# Designing an antibody Fv against a bacterial tRNA-binding domain-containing protein

Target sequence: MNKPIVEYNDFEKLEILTGTILEATENAKAKKPAYILKIDFGQKVGIKFSSAQITNYSTEELINRQVVAVCNFEKKNIAGIESEVLVLGSIEENKVILLQPDIKVKNGSPVI

Starting Fv, numbered sequentially along its heavy (H:) and light (L:) chains: VH: EVQLQQSGPELVKPGASVKVSCKASGYTFTDYDIYWVKQNHGESLEWIAYIDPHYGRVFYNQKFQGKATVTLDKSSSTAFMHLNSLTSEDSAVYYCARSDADNQFWGQGTLVTVSA VL: QAVVTQESALTTSPGETVTLTCRSSTGDVTKGYSLNWVQEKPDHLFSGLIGVKNNRFPGVPARFSGSLTGDKAVLTITGAQTEDEAIYFCALDGVVEVVFGGGTKLTVL

Folding the sequences together gives this model.
């Protein structure tokens, strides 16, 4: 185990939501290959942007795909683009394999 | 001007630990990743880890997991690398570096010598 | 894990054009990685040369240029100078790993 044991309250602090990718474009100013993602988190949370190192996917594969993201980190400016959420994935052979709900859910649905 | 100033050389005994520091100046510390690199006696380079100072997220080379621990202090704009349980194989020059699409900066290196 | 291969040593003369090669075992260095070039001069003096957009970093002489094609990167020094005698590394900078080539020792005689 690489990390210390945590309490449930540590997990509960995270705002983890499902969203749908509406747009993916190359982040021309990123230091590593990345896309700028426009993600719909539903009416209450709205549209959010993320810079994600997922160029192992084509942009066509990404459109309308649901993703899981942590939405309550401090915003990060990446090459003039404000990354508002952290899209989650598993790492396999230096690739990010995106997480998504097994069955489509409403955008903005919480992950527990 | 961007500078990465590393701590001075270390001469230590086997089994000891060392902490190498890397003080950044001339830019916003949390905007750029810091890389740690080992240069072996044969001149080869090995990546140890990098840290995203904004999130405090560290990515390690599997070879160095358990050997190296990377931390930071945002208030002093300083990154740290801790090496534990030192052996002669850890004798090397260690560098911190900042690399991005527009530029690359290297610290001056920290010589670590592990001698009985 | 990717393996990055470079020539171990090359010799050139002042004024000549020399090319240094960098290959990845993964076959395609553009997917998930950024390739860059680093120079090590005597006394462990490291300087970035060529970045991920195949751009020269500030202060790098115009005689240095890079090209990138699939699994291969080339650093070209057009009109080599004696001060270019150094070790040149290429590096693949990925999401969770960074891989250095073995380095090319360039001798300018």
């Amino acid at each position: 185990m690489n990390k210390p044991i945590v309490e449930y309250n540590d997990f509960e602090k995270l705002e983890i939501l499902t969203g749908t990718i509406l747009e993916a474009t190359e982040n021309a100013k990123a230091k590593k290959p990345a896309y700028i993602l426009k993600i719909d988190f539903g009416q209450k949370v709205g549209i959010k942007f993320s810079s994600a190192q997922i160029t192992n996917y084509s942009t066509e594969e990404l459109i309308n795909r649901q993703v899981v993201a942590v939405c309550n980190f401090e915003k990060k400016n990446i090459a003039g683009i404000e990354s508002e959420v952290l899209v989650l994935g598993s790492i396999e052979e230096n690739k990010v394999i995106l997480l998504q709900p097994d069955i489509k859910v409403k955008n903005g649905s919480p992950v527990i | 001007e961007v500078q990465l100033q590393q701590s001075g050389p270390e001469l230590v005994k086997p089994g000891a630990s060392v902490k190498v520091s890397c003080k950044a100046s001339g830019y916003t510390f949390t905007d750029y990743d810091i890389y740690w690199v080992k240069q072996n006696h044969g001149e080869s380079l090995e990546w140890i880890a990098y840290i995203d100072p904004h999130y405090g997220r560290v990515f390690y080379n599997q070879k160095f997991q358990g050997k190296a621990t990377v931390t930071l202090d945002k208030s002093s704009s300083t990154a740290f690398m801790h090496l534990n349980s030192l052996t002669s194989e850890d004798s090397a020059v260690y560098y911190c570096a900042r690399s991005d699409a527009d530029n690359q900066f290297w610290g001056q290196g920290t010589l670590v010598t592990v001698s009985a | 894990q990717a393996v990055v291969t470079q020539e171990s040593a090359l010799t050139t003369s002042p004024g000549e054009t020399v090319t240094l090669t960098c290959r990845s075992s993964t076959g395609d260095v553009t997917k998930g990685y950024s390739l860059n070039w680093v120079q090590e001069k005597p006394d462990h003096l490291f300087s970035g040369l060529i970045g991920v957009k195949n751009n020269r970093f500030p202060g790098v002489p115009a005689r240095f240029s890079g090209s990138l094609t699939g699994d291969k990167a080339v650093l070209t020094i057009t009109g080599a100078q004696t001060e270019d005698e150094a070790i040149y590394f290429c590096a693949l900078d990925g999401v969770v790993e960074v891989v250095f080539g073995g380095g090319t020792k360039l001798t300018v005689l």

All structures and binding outcomes here are computed predictions, with no affinity measurements behind them.

## CDR-L3 and the target lysines

The first candidate changes H:Asp33 to Gly, L:Ser34 to Asp and L:Lys53 to Thr, and is predicted to weaken binding greatly. In the parent sequence, H:Asp33 forms a salt bridge with target Lys31, while L:Ser34 and L:Lys53 hydrogen-bond to the backbones of target Lys31 and Ala28. Disturbing all three may loosen this loop, but the candidate yields no reliable complex to inspect.

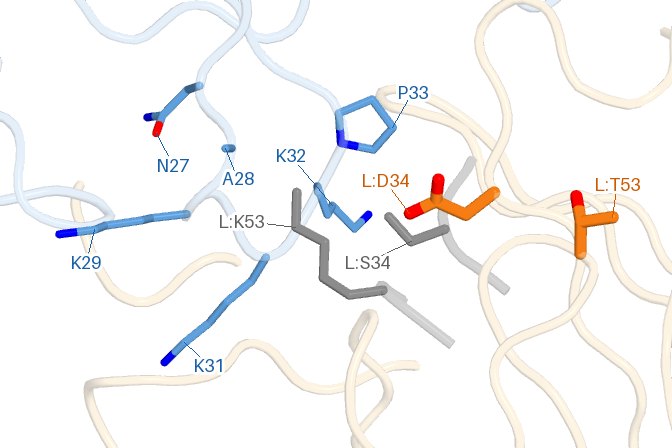
L:Ser34 to Asp and L:Lys53 to Thr near target Ala28 and Lys31, with old side chains gray, new ones orange and target residues blue. Each close-up shows one of several predicted models, with close polar atoms joined by dashes; a bond that most other predictions lack is treated as absent in the text.

With L:Val96 to Tyr, predicted affinity decreases. The valine rests against target Ile91 and Asn94, and its backbone hydrogen-bonds to Asn94. The tyrosine's placement is uncertain, but its ring may be too bulky here.

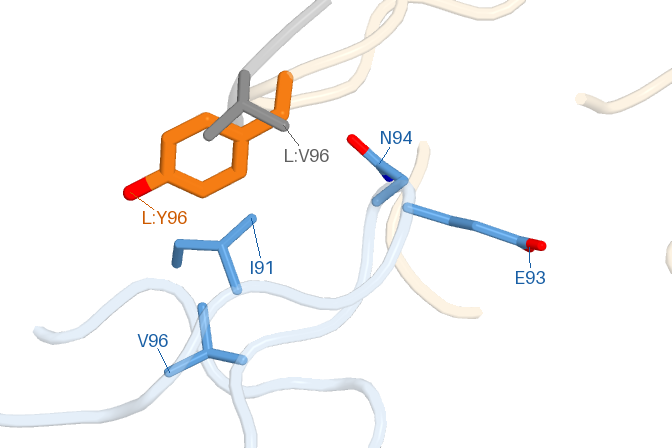
L:Val96 to Tyr beside target Ile91 and Asn94.

Changing L:Asp93 to Glu, L:Gly94 to Tyr and L:Val95 to Leu sends computed binding sharply down. The original aspartate and glycine backbone engage target Lys32, while the valine touches Gln53 and bonds to Asn94. No dependable model emerges; enlarging three consecutive residues plausibly crowds CDR-L3.

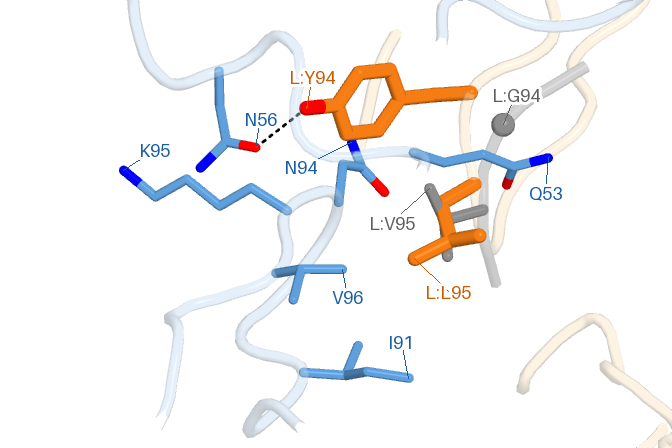
L:Gly94 to Tyr and L:Val95 to Leu near target Gln53 and Asn94.

L:Val95 to Ala alone is predicted to be neutral. Alanine gives up the contact with target Gln53, touches Lys95 instead and keeps backbone hydrogen bonding to Asn94. The main chain seems to matter more here than valine's branches.

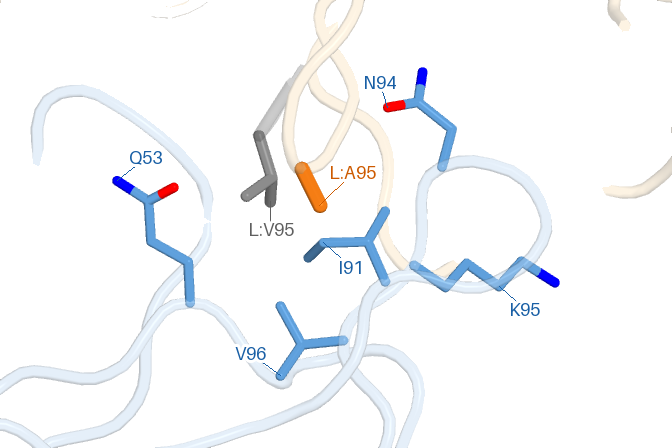
L:Val95 to Ala among target Gln53, Asn94 and Lys95.

A candidate combining H:Tyr35 to Phe, L:Ser34 to Thr and L:Gly94 to Glu scores far below the parent sequence. All three sites adjoin target Lys31 or Lys32. Removing a hydroxyl, adding a branch or replacing a flexible glycine could each interfere, and the uncertain model cannot distinguish them.

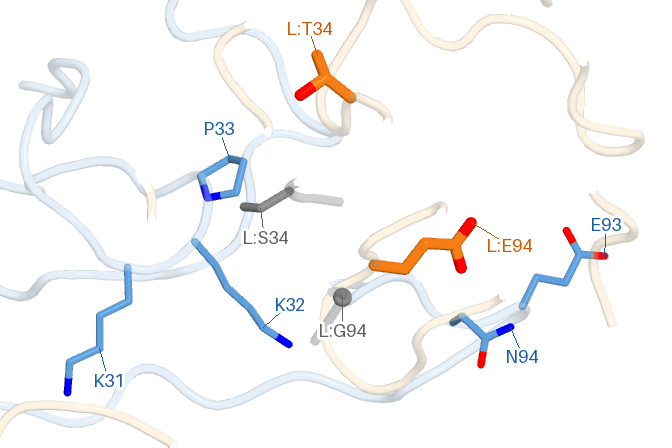
L:Ser34 to Thr and L:Gly94 to Glu near target Lys31 and Lys32.

## The surface around target Asn94

L:Val96 to Ile leaves predicted affinity essentially unchanged. Isoleucine retains the packing on target Ile91 and the backbone bond to Asn94, though it no longer packs against Asn94. One extra carbon appears tolerable where tyrosine's ring is costly.

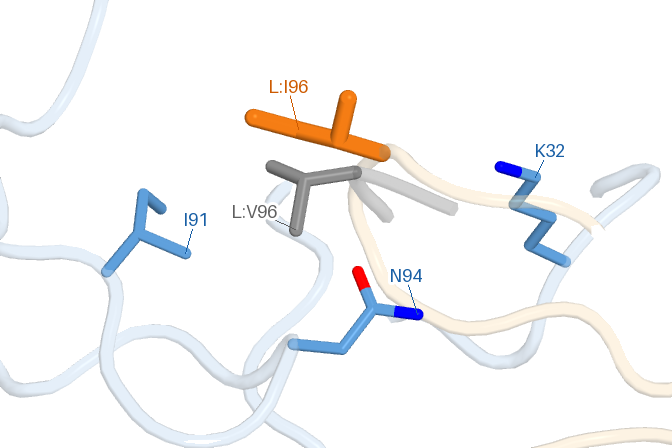
L:Val96 to Ile beside target Ile91 and Asn94.

For L:Glu97 to Ser, computed binding also holds steady. Glutamate lies against target Asn94 and bonds to it through the backbone. Serine still hydrogen-bonds to Asn94, suggesting that the negative charge is dispensable.

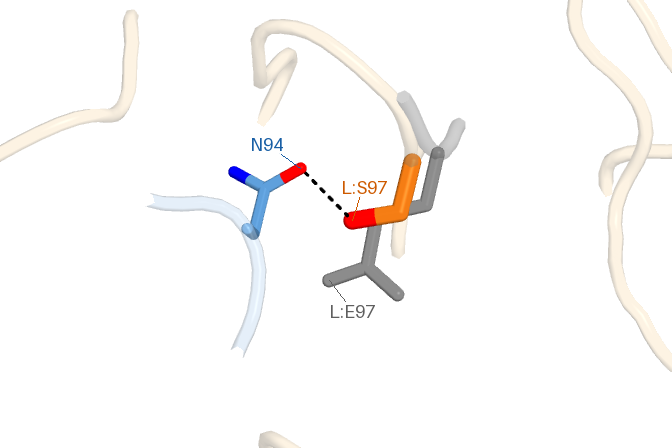
L:Glu97 to Ser next to target Asn94.

## Both sides of the target Lys29–Pro33 loop

Together, H:Asp33 to Ser, H:Ser99 to Ala, H:Ala101 to Asn and L:Gly94 to Leu are predicted to be strongly deleterious. The two CDR-H3 residues originally only graze the target around Lys31. Losing the H:Asp33 salt bridge or crowding L:Gly94 might be responsible, but the complex is too uncertain to tell.

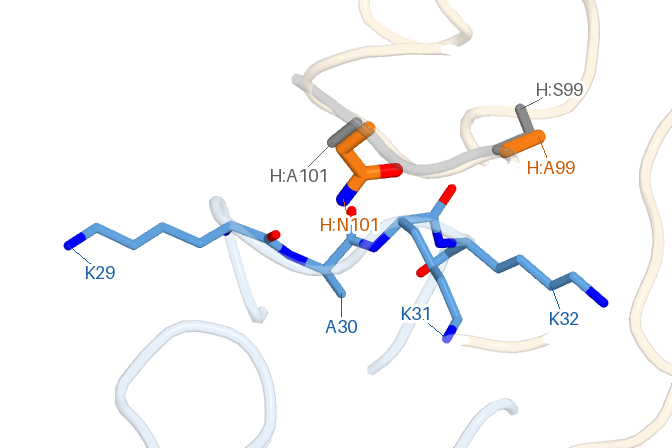
H:Ser99 to Ala and H:Ala101 to Asn, overlaid on the parent pose near target Lys29 to Lys32.

Predicted affinity falls steeply with H:Asp33 to Asn, L:Gly32 to Ser and L:Tyr33 to Arg. These remove the acid paired with target Lys31 and the ring lying against Asn94. Extra net positive charge may suit this lysine-rich surface poorly, although no trustworthy pose confirms it. The starting design remains the parent sequence.

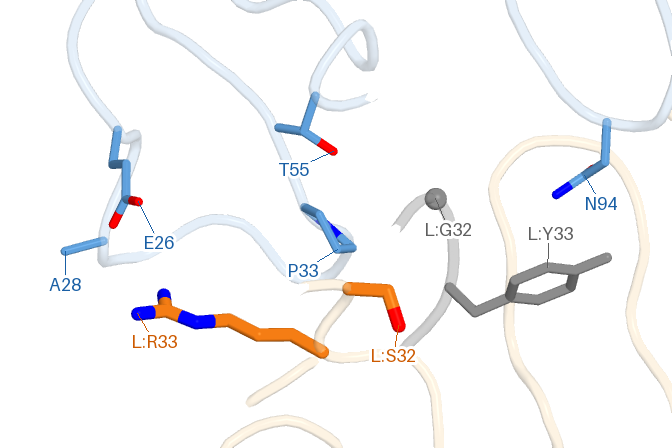
L:Gly32 to Ser and L:Tyr33 to Arg, overlaid on the parent pose near target Pro33, Thr55 and Asn94.

L:Asp93 to Ser is predicted to strengthen binding and becomes the parent sequence. The salt bridge to target Lys32 disappears, and serine merely brushes Asn94. Elsewhere, H:Ala101, H:Tyr55 and L:Tyr33 gain hydrogen bonds to the backbones of target Lys31, Glu74 and Glu93, respectively. A resettling of the interface may outweigh the lost ion pair.

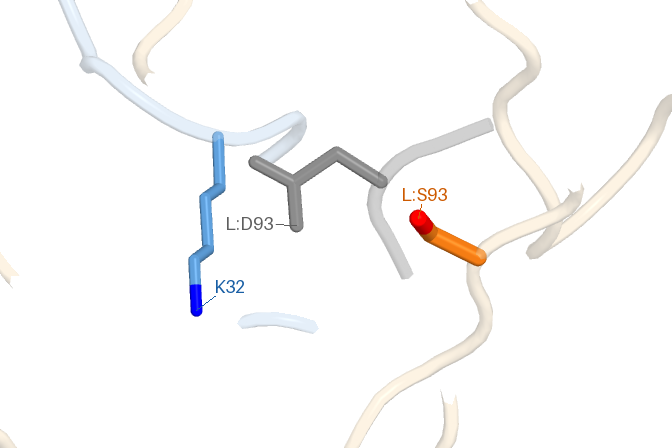
L:Asp93 to Ser beside target Lys32.

The next candidate changes H:Ala101 to Val, L:Gly32 to Thr, L:Ser93 back to Asp and L:Val96 to Glu. Computed binding goes up, and all four are carried forward. H:Val101 trades contacts with target Lys31 for packing on Lys29. L:Thr32 packs on Asn56 and bonds through its backbone to Asn94, where glycine made little contact. L:Asp93 restores the Lys32 salt bridge. L:Glu96 still touches Ile91 and adds hydrogen bonds to the Glu93 and Asn94 backbone, which valine's side chain cannot make. Their separate contributions are unknown.

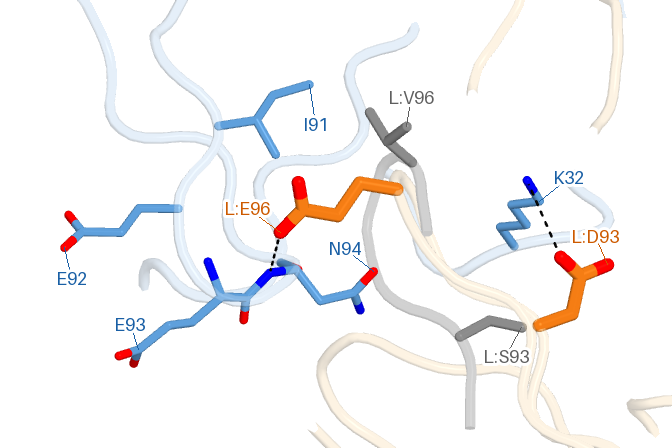
L:Ser93 to Asp and L:Val96 to Glu near target Lys32, Ile91, Glu93 and Asn94.

## The CDR-L2 edge

L:Val52 to Asp scores level with the parent sequence and is not retained. Both residues only skim target Lys31, so the acid finds no close partner. Neighboring L:Lys53 gains a salt bridge to target Glu26 without a clear predicted benefit.

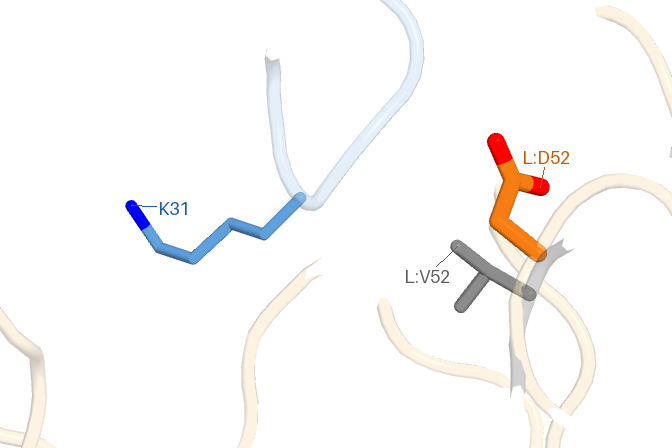
L:Val52 to Asp near target Lys31.

With H:Gln104 to Glu, L:Lys53 to Ser and L:Phe57 to Leu, predicted affinity increases, giving a new parent sequence. None of the new residues touches the target consistently, and L:Lys53's contacts with Ala28 are lost. Target Lys31 exchanges its H:Asp33 salt bridge for one with L:Asp93 and a hydrogen bond with H:Ser99. A more negative binder may suit the target's lysines, but direct contacts do not explain the gain.

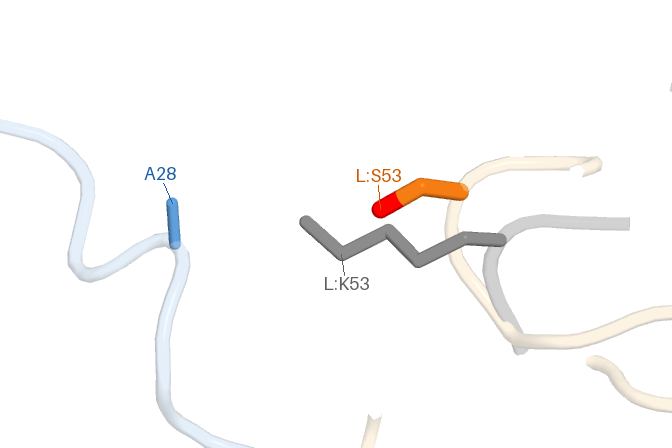
L:Lys53 to Ser near target Ala28.

## Packing around target Ile91 and Asn94

H:Phe59 to Asp is predicted to weaken binding severely. Phenylalanine covers target Ile91, whereas aspartate makes no lasting contact, and hydrogen bonds from other heavy-chain residues to Lys32 and Asn77 vanish. This single substitution suggests that hydrophobic packing here supports the wider interface.

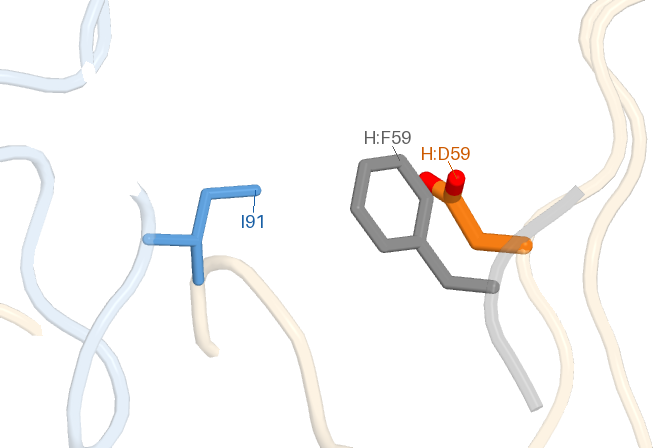
H:Phe59 to Asp beside target Ile91.

Combining H:Asp31 to Leu, L:Tyr33 to Asn and L:Gly94 to Thr lowers computed binding substantially. Leucine still touches target Asn77 but cannot keep aspartate's hydrogen bond, and asparagine loses tyrosine's packing on Asn94. Threonine gains bonds to Lys32 and Asn94, yet H:Phe59 leaves Ile91 and H:Tyr55 leaves Leu86. The new polar contacts apparently fail to repay these losses.

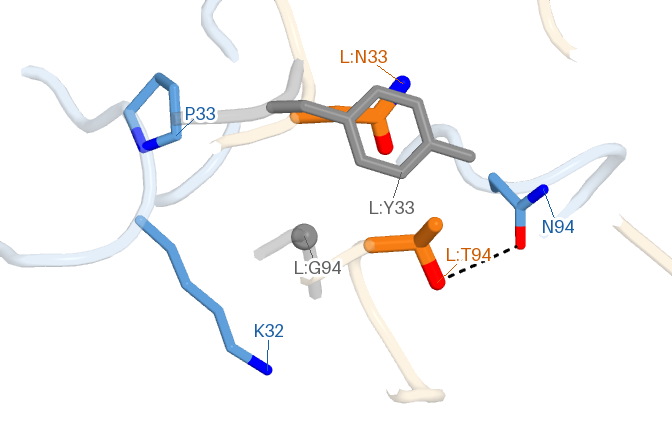
L:Tyr33 to Asn and L:Gly94 to Thr near target Lys32, Pro33 and Asn94.

A candidate with H:Tyr35 to Met, L:Thr32 to Ser, L:Asp93 to Met and L:Val95 to Tyr scores far below the parent sequence. The methionines cannot reproduce H:Tyr35's hydrogen bond to target Lys32 or L:Asp93's salt bridges to Lys31 and Lys32. The other substitutions alter packing near Asn56 and Asn94. Without a reliable structure, the cause stays unresolved.

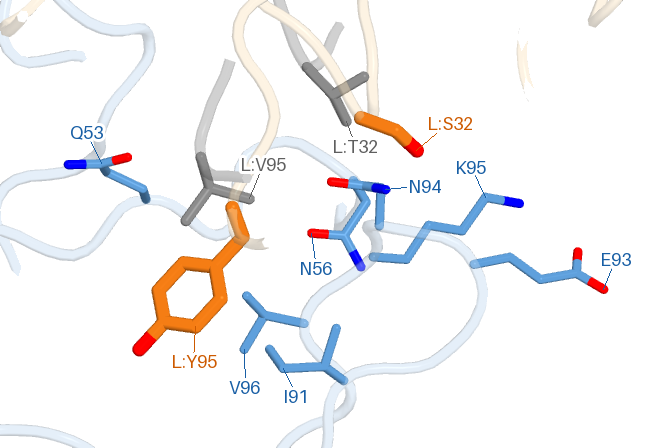
L:Thr32 to Ser and L:Val95 to Tyr near target Gln53, Asn56 and Asn94.

## What the target favors

The best design carries H:Val101, H:Glu104, L:Thr32, L:Ser53, L:Leu57 and L:Glu96, and its predicted binding is far stronger than that of the starting Fv.

Final sequence: VH: EVQLQQSGPELVKPGASVKVSCKASGYTFTDYDIYWVKQNHGESLEWIAYIDPHYGRVFYNQKFQGKATVTLDKSSSTAFMHLNSLTSEDSAVYYCARSDVDNEFWGQGTLVTVSA VL: QAVVTQESALTTSPGETVTLTCRSSTGDVTKTYSLNWVQEKPDHLFSGLIGVSNNRLPGVPARFSGSLTGDKAVLTITGAQTEDEAIYFCALDGVEEVVFGGGTKLTVL

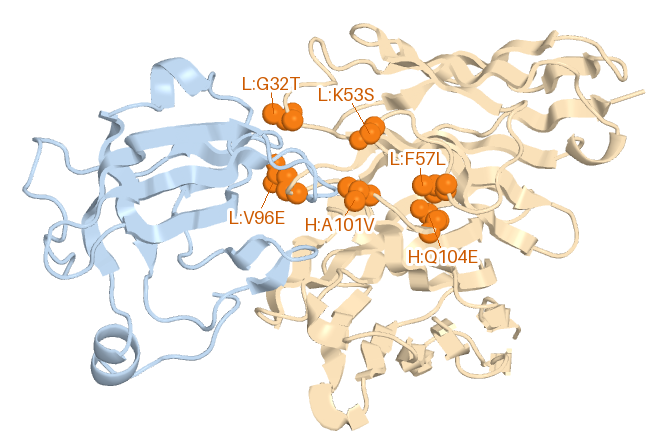
The final complex, with the target pale blue, the binder pale orange and side chains differing from the start as orange spheres.

The predictions favor acidic and hydroxyl partners for target Lys31 and Lys32, supplied by L:Asp93, H:Ser99, H:Tyr35 and L:Ser34. No particular salt bridge appears indispensable, since serine can also serve at L:93. Target Asn94 takes backbone hydrogen bonds from L:32 and L:95 to L:97. Compact residues suit L:95, and L:96 accepts valine, isoleucine or, in combination, glutamate.

The clearest side-chain preference is hydrophobic cover for target Ile91 from H:Phe59. CDR-H2 also pairs H:Asp52 with target Lys76 and lays H:His54 and H:Tyr55 against it, although these residues are never varied.

The predictions discourage aspartate at H:59 and tyrosine at L:96. They also argue for keeping L:Gly94, L:Tyr33, L:Ser34, H:Asp33 and H:Tyr35, with less certainty, because every candidate replacing them fares poorly but carries other substitutions too.